The starting design is a 117-residue nanobody set against a largely helical surface of its target, an AbiEii/AbiGii toxin family nucleotidyl transferase from Xanthomonas. Structures and changes in binding alike come from computation, not measurement.

Target sequence: IDYSYLESIPQIEEVSLGADGVLRVYALPTLVAEKIRSLLQQPLRNRHRRQDILDLQHLLINRLELYNASCQKTVVEDIIIKCHDRGVPVDQGSFDQPEIHDRALADYATMADEIEGELPDFEKAFAMVRDYFRGLPWS

Starting design: QVQLQESGGGLVQPGGSLRLSCAASGFTSSILSMRWYRQAPGEEREFVAFIFSSDGETNYADSVKGRFTISRDNGKNTLYLQMNSLKPEDTAVYFCVAVLKGNRVSWGQGTQVTVSS

Modelled complex:
């Protein structure tokens, strides 16, 4: 664990290891883990979570603290807890399952009518999310 | 390991243009995307633009769309940011960033852009 990243990221000064429910930076790993859990739960809930791919790509572009080692450790731990609580199997290869991709793709193009600006290419957005997921410190 | 070196920053008047360059070296085949971020004094670092290594697809922050263009030399590991119609609010240190396989990120040291009359 590299604690130096926590101390060198000014925008998360509230992460000074003080645990409370008001820190926005603590909400970020939880938000990411929840969206990933929702995508992985798609088959069990017969759901299409197209918005979660878009949201995750946006976060991975705009919140680079998600690539800090300590943040990634929190993200993967939260994913495991949230999936376990919902009976969703999870491991490093879970985003490689075709059904995760195919359900998130379903009706993705219709979101162009629901957002301002350009809808990201689905395969690129999905690949960014999948590559991040694979790269987390599993095990 | 990827090393990044920015250049091209400087002082320019409002409405002017600058072109930033970022040279990448090392294991550049591991690069998934290259990006520009900026940070003004006392402000949070913010996204400016990115380009995917695989197919050159780009994305821009709303505040720079239509004024900035991200590009790269094919096979030359050099990233560019063409900045036109510059405004005082574009004043910042601009960072070149590479996102690598395995969720690693390499940062350049930054280059200062100052837009003032």
């Amino acid at each position: 664990i590299d604690y130096s990243y926590l101390e060198s990221i000014p925008q998360i000064e509230e992460v000074s290891l003080g645990a409370d429910g008001v820190l926005r930076v603590y909400a970020l790993p939880t938000l990411v883990a929840e969206k990933i859990r929702s995508l992985l739960q798609q088959p069990l809930r017969n759901r299409h979570r197209r918005q979660d791919i878009l949201d995750l790509q946006h976060l991975l572009i705009n919140r680079l603290e998600l690539y800090n080692a300590s943040c990634q450790k929190t993200v993967v731990e939260d994913i495991i807890i949230k999936c376990h609580d919902r009976g969703v199997p999870v491991d490093q290869g879970s985003f490689d399952q075709p059904e995760i991709h195919d359900r998130a793709l379903a009706d993705y193009a219709t979101m162009a009518d629901e957002i301002e600006g350009e809808l990201p290419d689905f395969e690129k957005a999905f690949a960014m999310v999948r590559d991040y997921f694979r790269g987390l410190p599993w095990s | 390991q990827v090393q990044l070196q920015e250049s091209g920053g400087g002082l320019v008047q409002p409405g002017g243009s600058l072109r930033l360059s970022c040279a990448a070296s090392g294991f550049t085949s591991s690069i998934l995307s290259m990006r520009w971020y900026r940070q003004a004094p006392g402000e949070e670092r913010e996204f400016v633009a990115f380009i995917f290594s695989s197919d050159g697809e780009t994305n821009y922050a709303d505040s720079v769309k239509g004024r900035f263009t991200i590009s790269r030399d094919n096979g030359k590991n050099t990233l560019y940011l063409q900045m036109n119609s510059l405004k005082p609010e574009d004043t910042a240190v601009y960072f070149c960033v590479a996102v690598l396989k395995g969720n690693r990120v390499s940062w350049g040291q930054g280059t200062q852009v100052t837009v003032s009359s």

Residues are numbered sequentially along each chain, not by an antibody scheme. The binder's Arg35 and Tyr37 hydrogen-bond to the target backbone at Leu60 and Ile61, while its Phe47 and Phe50 cover Ile61, and Tyr37 and Trp107 meet Leu64. In CDR2, Phe52 rests on the target's Lys124 and Met128, Asp55 pairs with Lys124, and Glu57 lies near the like-charged Asp121. In CDR3, Val99 and Val105 touch the target's Tyr67, and Asn103 sits among Tyr67, Gln72, Tyr132 and Gly135.

With phenylalanine in place of Asn103, predicted affinity is far lower. The asparagine side chain hydrogen-bonds to the target's Gln72 and the backbone of Tyr132 and Gly135, which a phenyl ring cannot do. The mutant has no reliable pose to inspect.

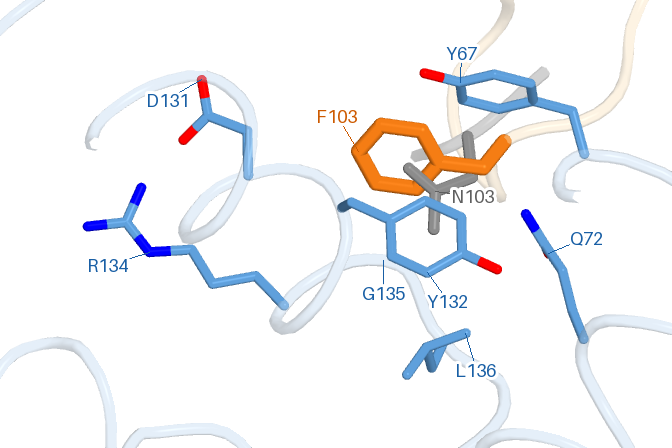
Phenylalanine replacing Asn103 near the target's Tyr67, Gln72 and Tyr132, with the old side chain gray, the new one orange and target residues blue. Each close-up shows one of several predicted models, with close polar atoms joined by dashes; the text goes by what most predictions agree on, which may be fewer bonds.

Methionine in place of Asn103 also gives far lower predicted affinity. It keeps most of the packing and the bond from its own backbone to the target's Gln72, but loses the side-chain hydrogen bonds, the likely cost. The binder shifts, and a new bond from Arg35 to the target's Tyr67 does not compensate.

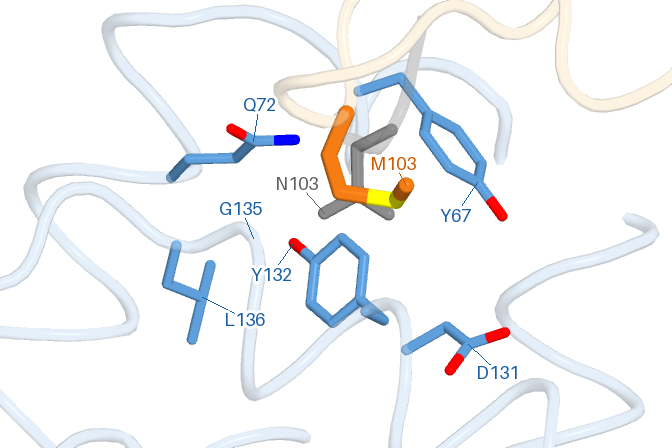
Methionine at 103, with the target's Tyr67, Gln72 and Tyr132.

Serine in place of Val105 leaves predicted affinity about the same. The smaller side chain only grazes the target's Tyr67, and Asn103 stops packing against that ring, so these contacts seem to contribute little.

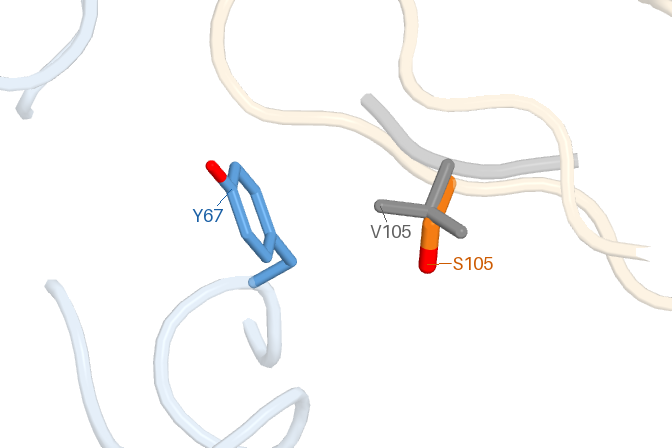
Serine at 105, with the target's Tyr67.

Tyrosine in place of Phe52 makes no real difference to predicted affinity. Either ring lies against the target's Lys124 and Met128, and the hydroxyl adds no bond.

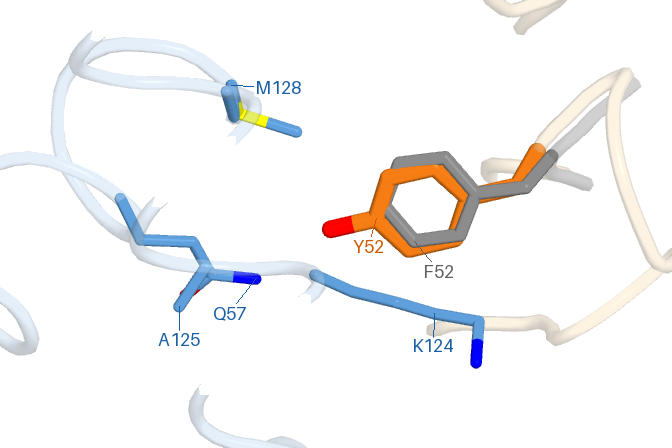
Tyrosine at 52, with the target's Lys124 and Met128.

Glutamine in place of Asn59, in CDR2, yields higher predicted affinity. Asparagine has no lasting contact, whereas glutamine, one methylene longer, reaches the target's Gln57 with a hydrogen bond. Arg35 also gains a bond to the target backbone at Ile61 and packing on Leu64, and Tyr37 a bond to the backbone at Asn62. This mutant becomes the best design so far.

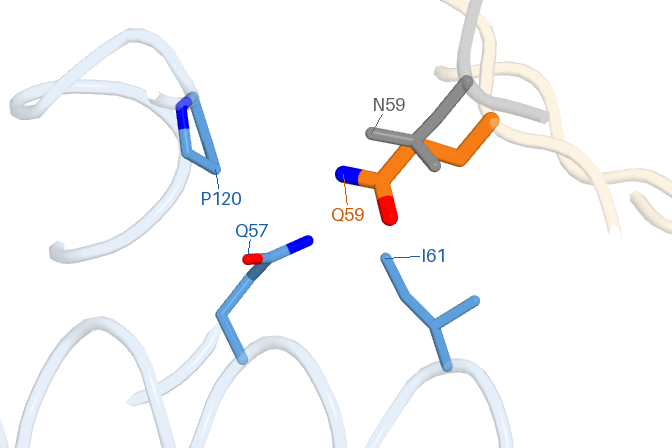
Glutamine at 59, with the target's Gln57, Ile61 and Pro120.

Predicted affinity is lower with aspartate in place of Ser54, also in CDR2. Serine makes no regular contact and aspartate forms a salt bridge with the target's Lys124, so the contacts do not explain the loss. One possibility is that a second acid beside Asp55 competes for the same lysine.

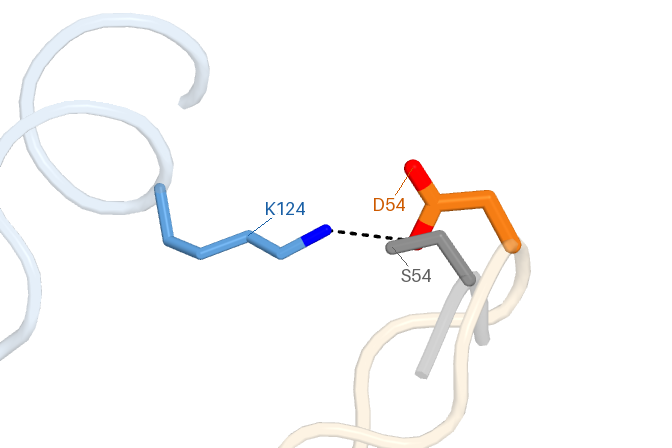
Aspartate at 54, with the target's Lys124.

Tyrosine in place of Phe50 lowers predicted affinity. The ring still covers the target's Ile61 and Met128, but the contacts that Arg35 and Tyr37 gained alongside Gln59 disappear. The extra hydroxyl may disturb the neighbouring fit.

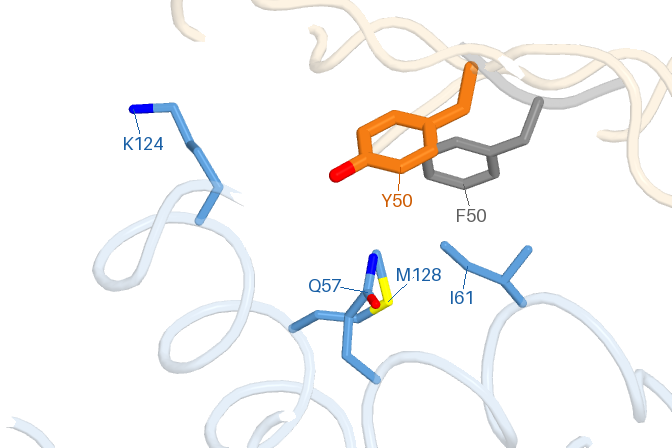
Tyrosine at 50, with the target's Gln57, Ile61 and Met128.

For valine in place of Asn103, predicted affinity is far lower. Valine packs against the target's Tyr67, Tyr132 and Gly135 but has no polar group to replace the amide's bonds. Arg35 and Tyr37 again lose their added contacts.

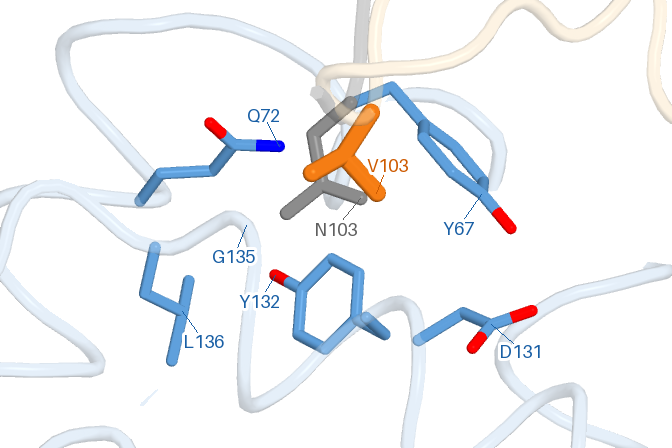
Valine at 103, with the target's Tyr67, Gln72 and Tyr132.

Tryptophan in place of the binder's Glu57 raises predicted affinity. Glutamate packs only against the target's Lys124, while the indole spreads across Ile61, Pro120, Lys124, Ala125 and Met128. Both covering this largely nonpolar patch and removing a negative charge near the target's acidic loop may help. Tryptophan joins Gln59 in the best design so far.

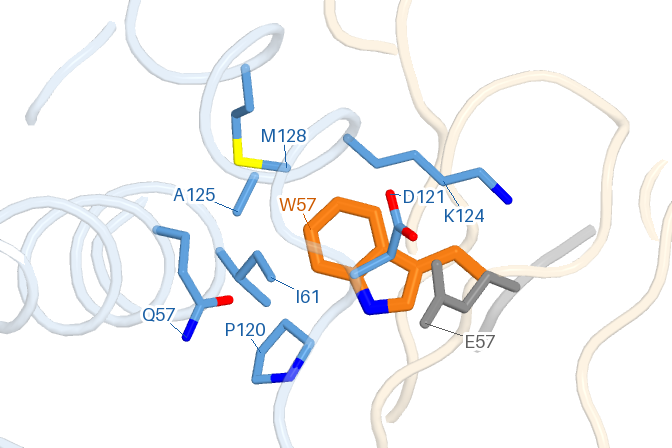
Tryptophan at 57, with the target's Ile61, Pro120, Lys124 and Met128.

Arginine in place of Asp55, together with threonine in place of Trp57, gives higher predicted affinity. Position 55 gives up its salt bridge to the target's Lys124 and finds no steady partner, while threonine settles against the target's Glu118 and Pro120. Phe52 picks up Pro120 and Ala125, which tryptophan had covered, and Leu32 in CDR1 meets the target's Asp131, though Gln59 loses its packing on Ile61. The gain may lie in this repacking, but neither substitution can be credited alone. Both are carried forward with Gln59 as the best design so far.

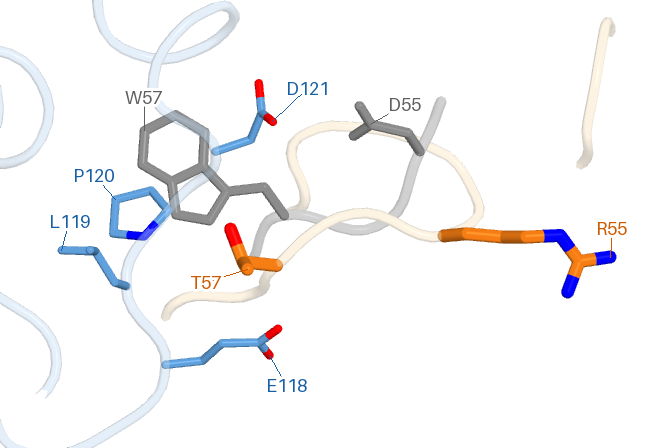
Arginine at 55 and threonine at 57, with the target's Glu118 to Asp121 and the old binder overlaid on the new pose.

Valine in place of Phe50 brings predicted affinity lower. It no longer holds the target's Ile61 and Met128, and the binder moves. Tyr37 and Phe47 lose the target's Asn62, and Phe52 loses Pro120. New contacts elsewhere, including a salt bridge from the binder's Lys65 to Glu118, apparently fall short of replacing the ring.

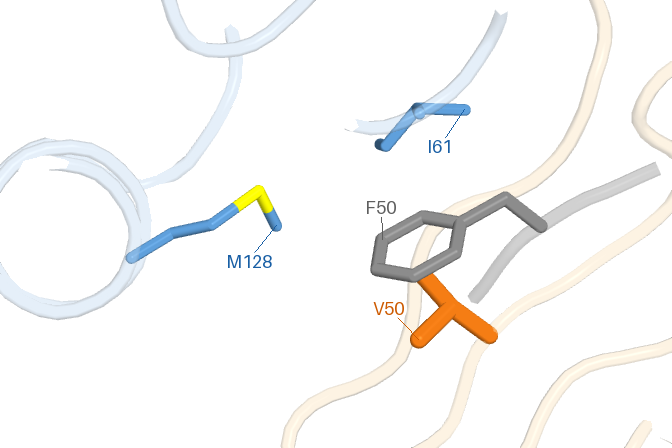
Valine at 50, with the target's Ile61 and Met128.

With leucine in place of Ser53, in CDR2, predicted affinity is lower. Serine just brushes the target's Lys124, leucine finds no stable contact, and Phe52 comes off the target's Ala125. The added bulk may unsettle the loop.

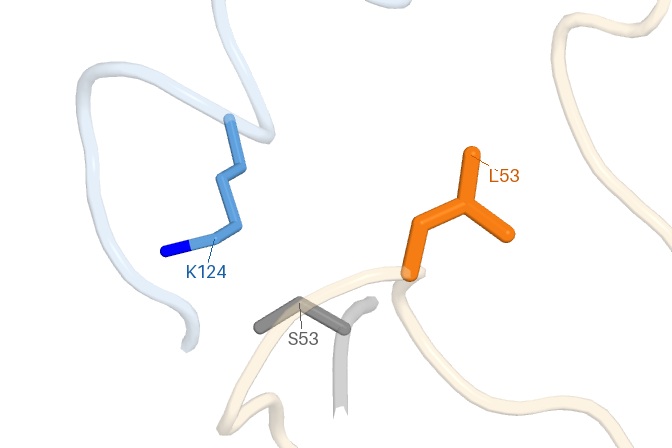
Leucine at 53, with the target's Lys124.

Aspartate in place of Phe50 leaves predicted affinity essentially unchanged. The pose shifts, losing the ring's packing and the same contacts with the target's Asn62 and Pro120 as with valine. Here, however, position 50 forms a salt bridge with Lys124, while Arg35 packs against Ile61, Phe52 against Ala127 and Thr57 against Asp121. These gains plausibly offset the losses, but Phe50 stays.

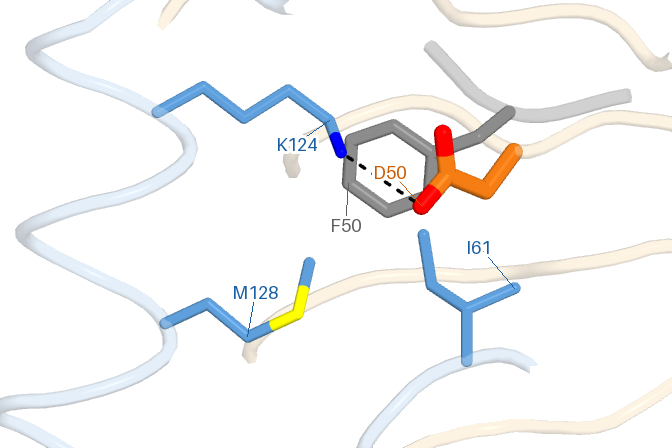
Aspartate at 50, with the target's Ile61, Lys124 and Met128 and the old binder overlaid on the new pose.

Proline in place of Asn103 makes predicted affinity far lower, and no dependable pose emerges. Proline lacks both the side-chain amide and a backbone NH, and it restricts the loop's shape.

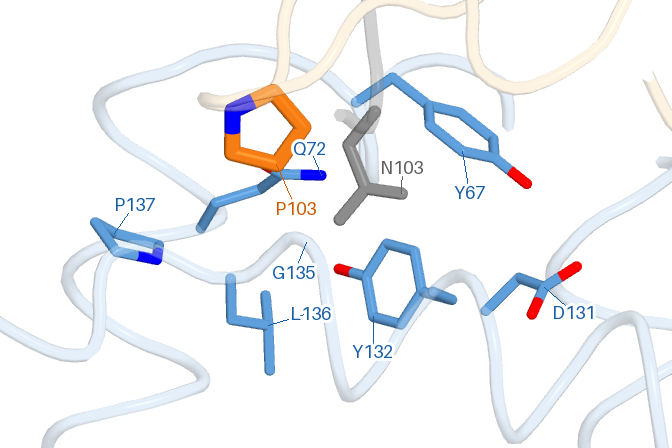
Proline at 103, with the target's Gln72, Tyr132 and Gly135.

Predicted affinity is likewise far lower with serine in place of Asn103, again without a trustworthy pose. Polarity alone seems insufficient, since a short hydroxyl probably cannot bridge the target's Gln72, Tyr132 and Gly135 as the amide does.

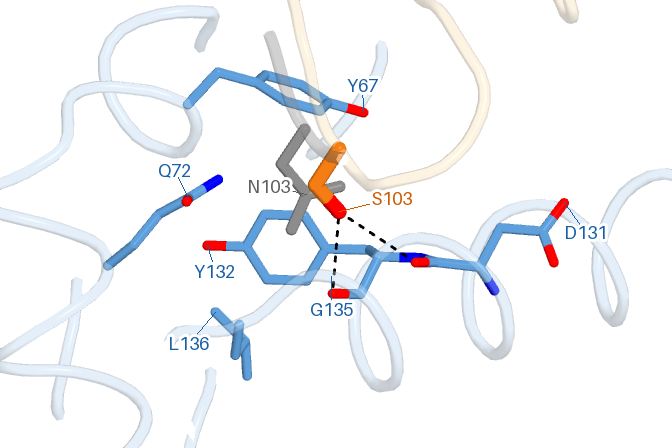
Serine at 103, with the target's Gln72, Tyr132 and Gly135.

Aspartate in place of Thr57 results in lower predicted affinity. It trades packing on the target's Glu118 and Pro120 for a salt bridge with Lys124, while bringing its charge close to Glu118. Repulsion likely outweighs the bridge, consistent with the earlier benefit of replacing glutamate here.

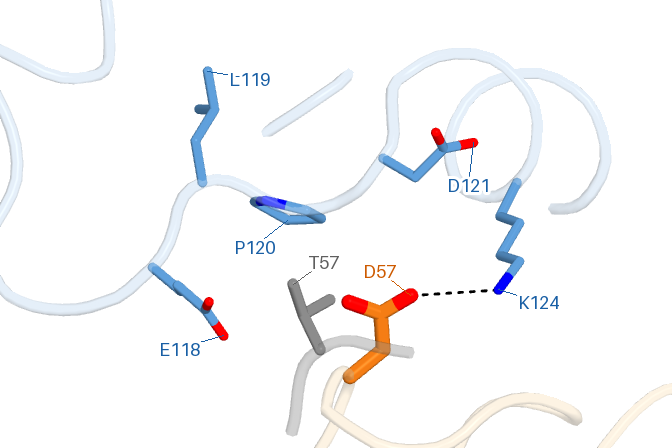
Aspartate at 57, with the target's Glu118, Pro120 and Lys124.

Aspartate in place of Ser54, now beside Arg55, again gives lower predicted affinity. The salt bridge to the target's Lys124 forms and Gln59 regains Ile61, but Leu32 leaves Asp131 and Phe52 leaves Pro120 and Ala125. Competition with Asp55 therefore cannot explain both results, and an acid may simply suit this loop position poorly.

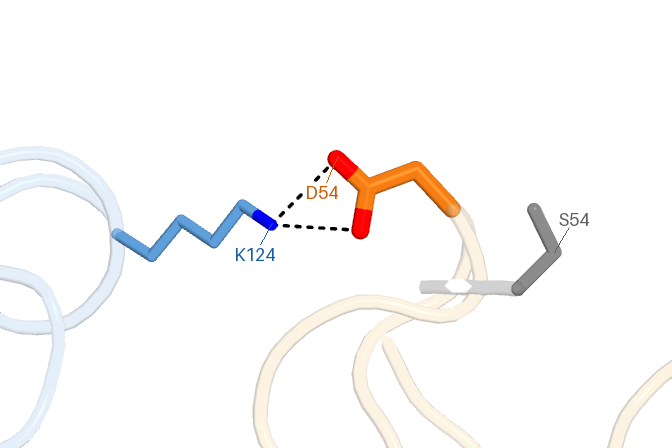
Aspartate at 54, with the target's Lys124 and the old binder overlaid on the new pose.

Asparagine in place of Leu32 has little effect on predicted affinity. Leucine's packing against the target's Asp131 fades to a light touch, suggesting a minor contact.

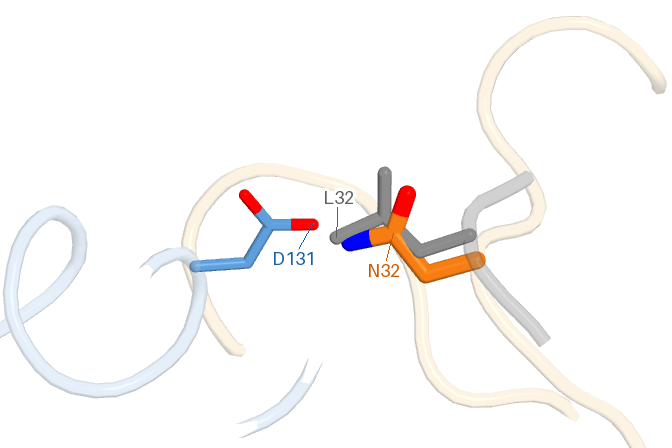
Asparagine at 32, with the target's Asp131.

The best design overall carries Arg55, Thr57 and Gln59, with a confidently modelled interface and far higher predicted affinity than the start.

Final design: QVQLQESGGGLVQPGGSLRLSCAASGFTSSILSMRWYRQAPGEEREFVAFIFSSRGTTQYADSVKGRFTISRDNGKNTLYLQMNSLKPEDTAVYFCVAVLKGNRVSWGQGTQVTVSS

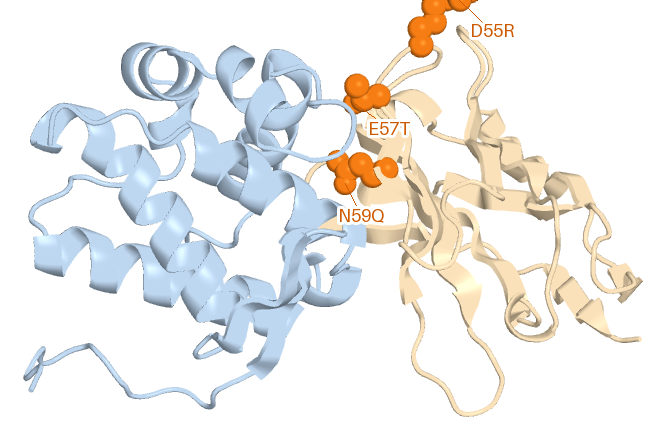
The final complex, with the target pale blue, the binder pale orange and side chains that differ from the start as orange spheres.

Above all, the predictions favor asparagine at binder position 103, bonding to the target's Gln72 and the backbone of Tyr132 and Gly135; every replacement tried is far worse. They favor glutamine at 59 to reach the target's Gln57, and an uncharged residue at 57, either tryptophan or threonine paired with Arg55. The target's Ile61 and Met128 suit phenylalanine at 50 better than tyrosine or valine, although aspartate breaks even in a shifted pose. Position 52 accepts either phenylalanine or tyrosine. Arg35, Tyr37, Phe47 and Trp107 hold the target's Leu60 to Leu64 stretch but were never substituted, while positions 32 and 105 tolerate the polar residues tried. The predictions disfavor leucine at 53 and aspartate at 54 or 57, even where the acid gains a salt bridge to the target's Lys124.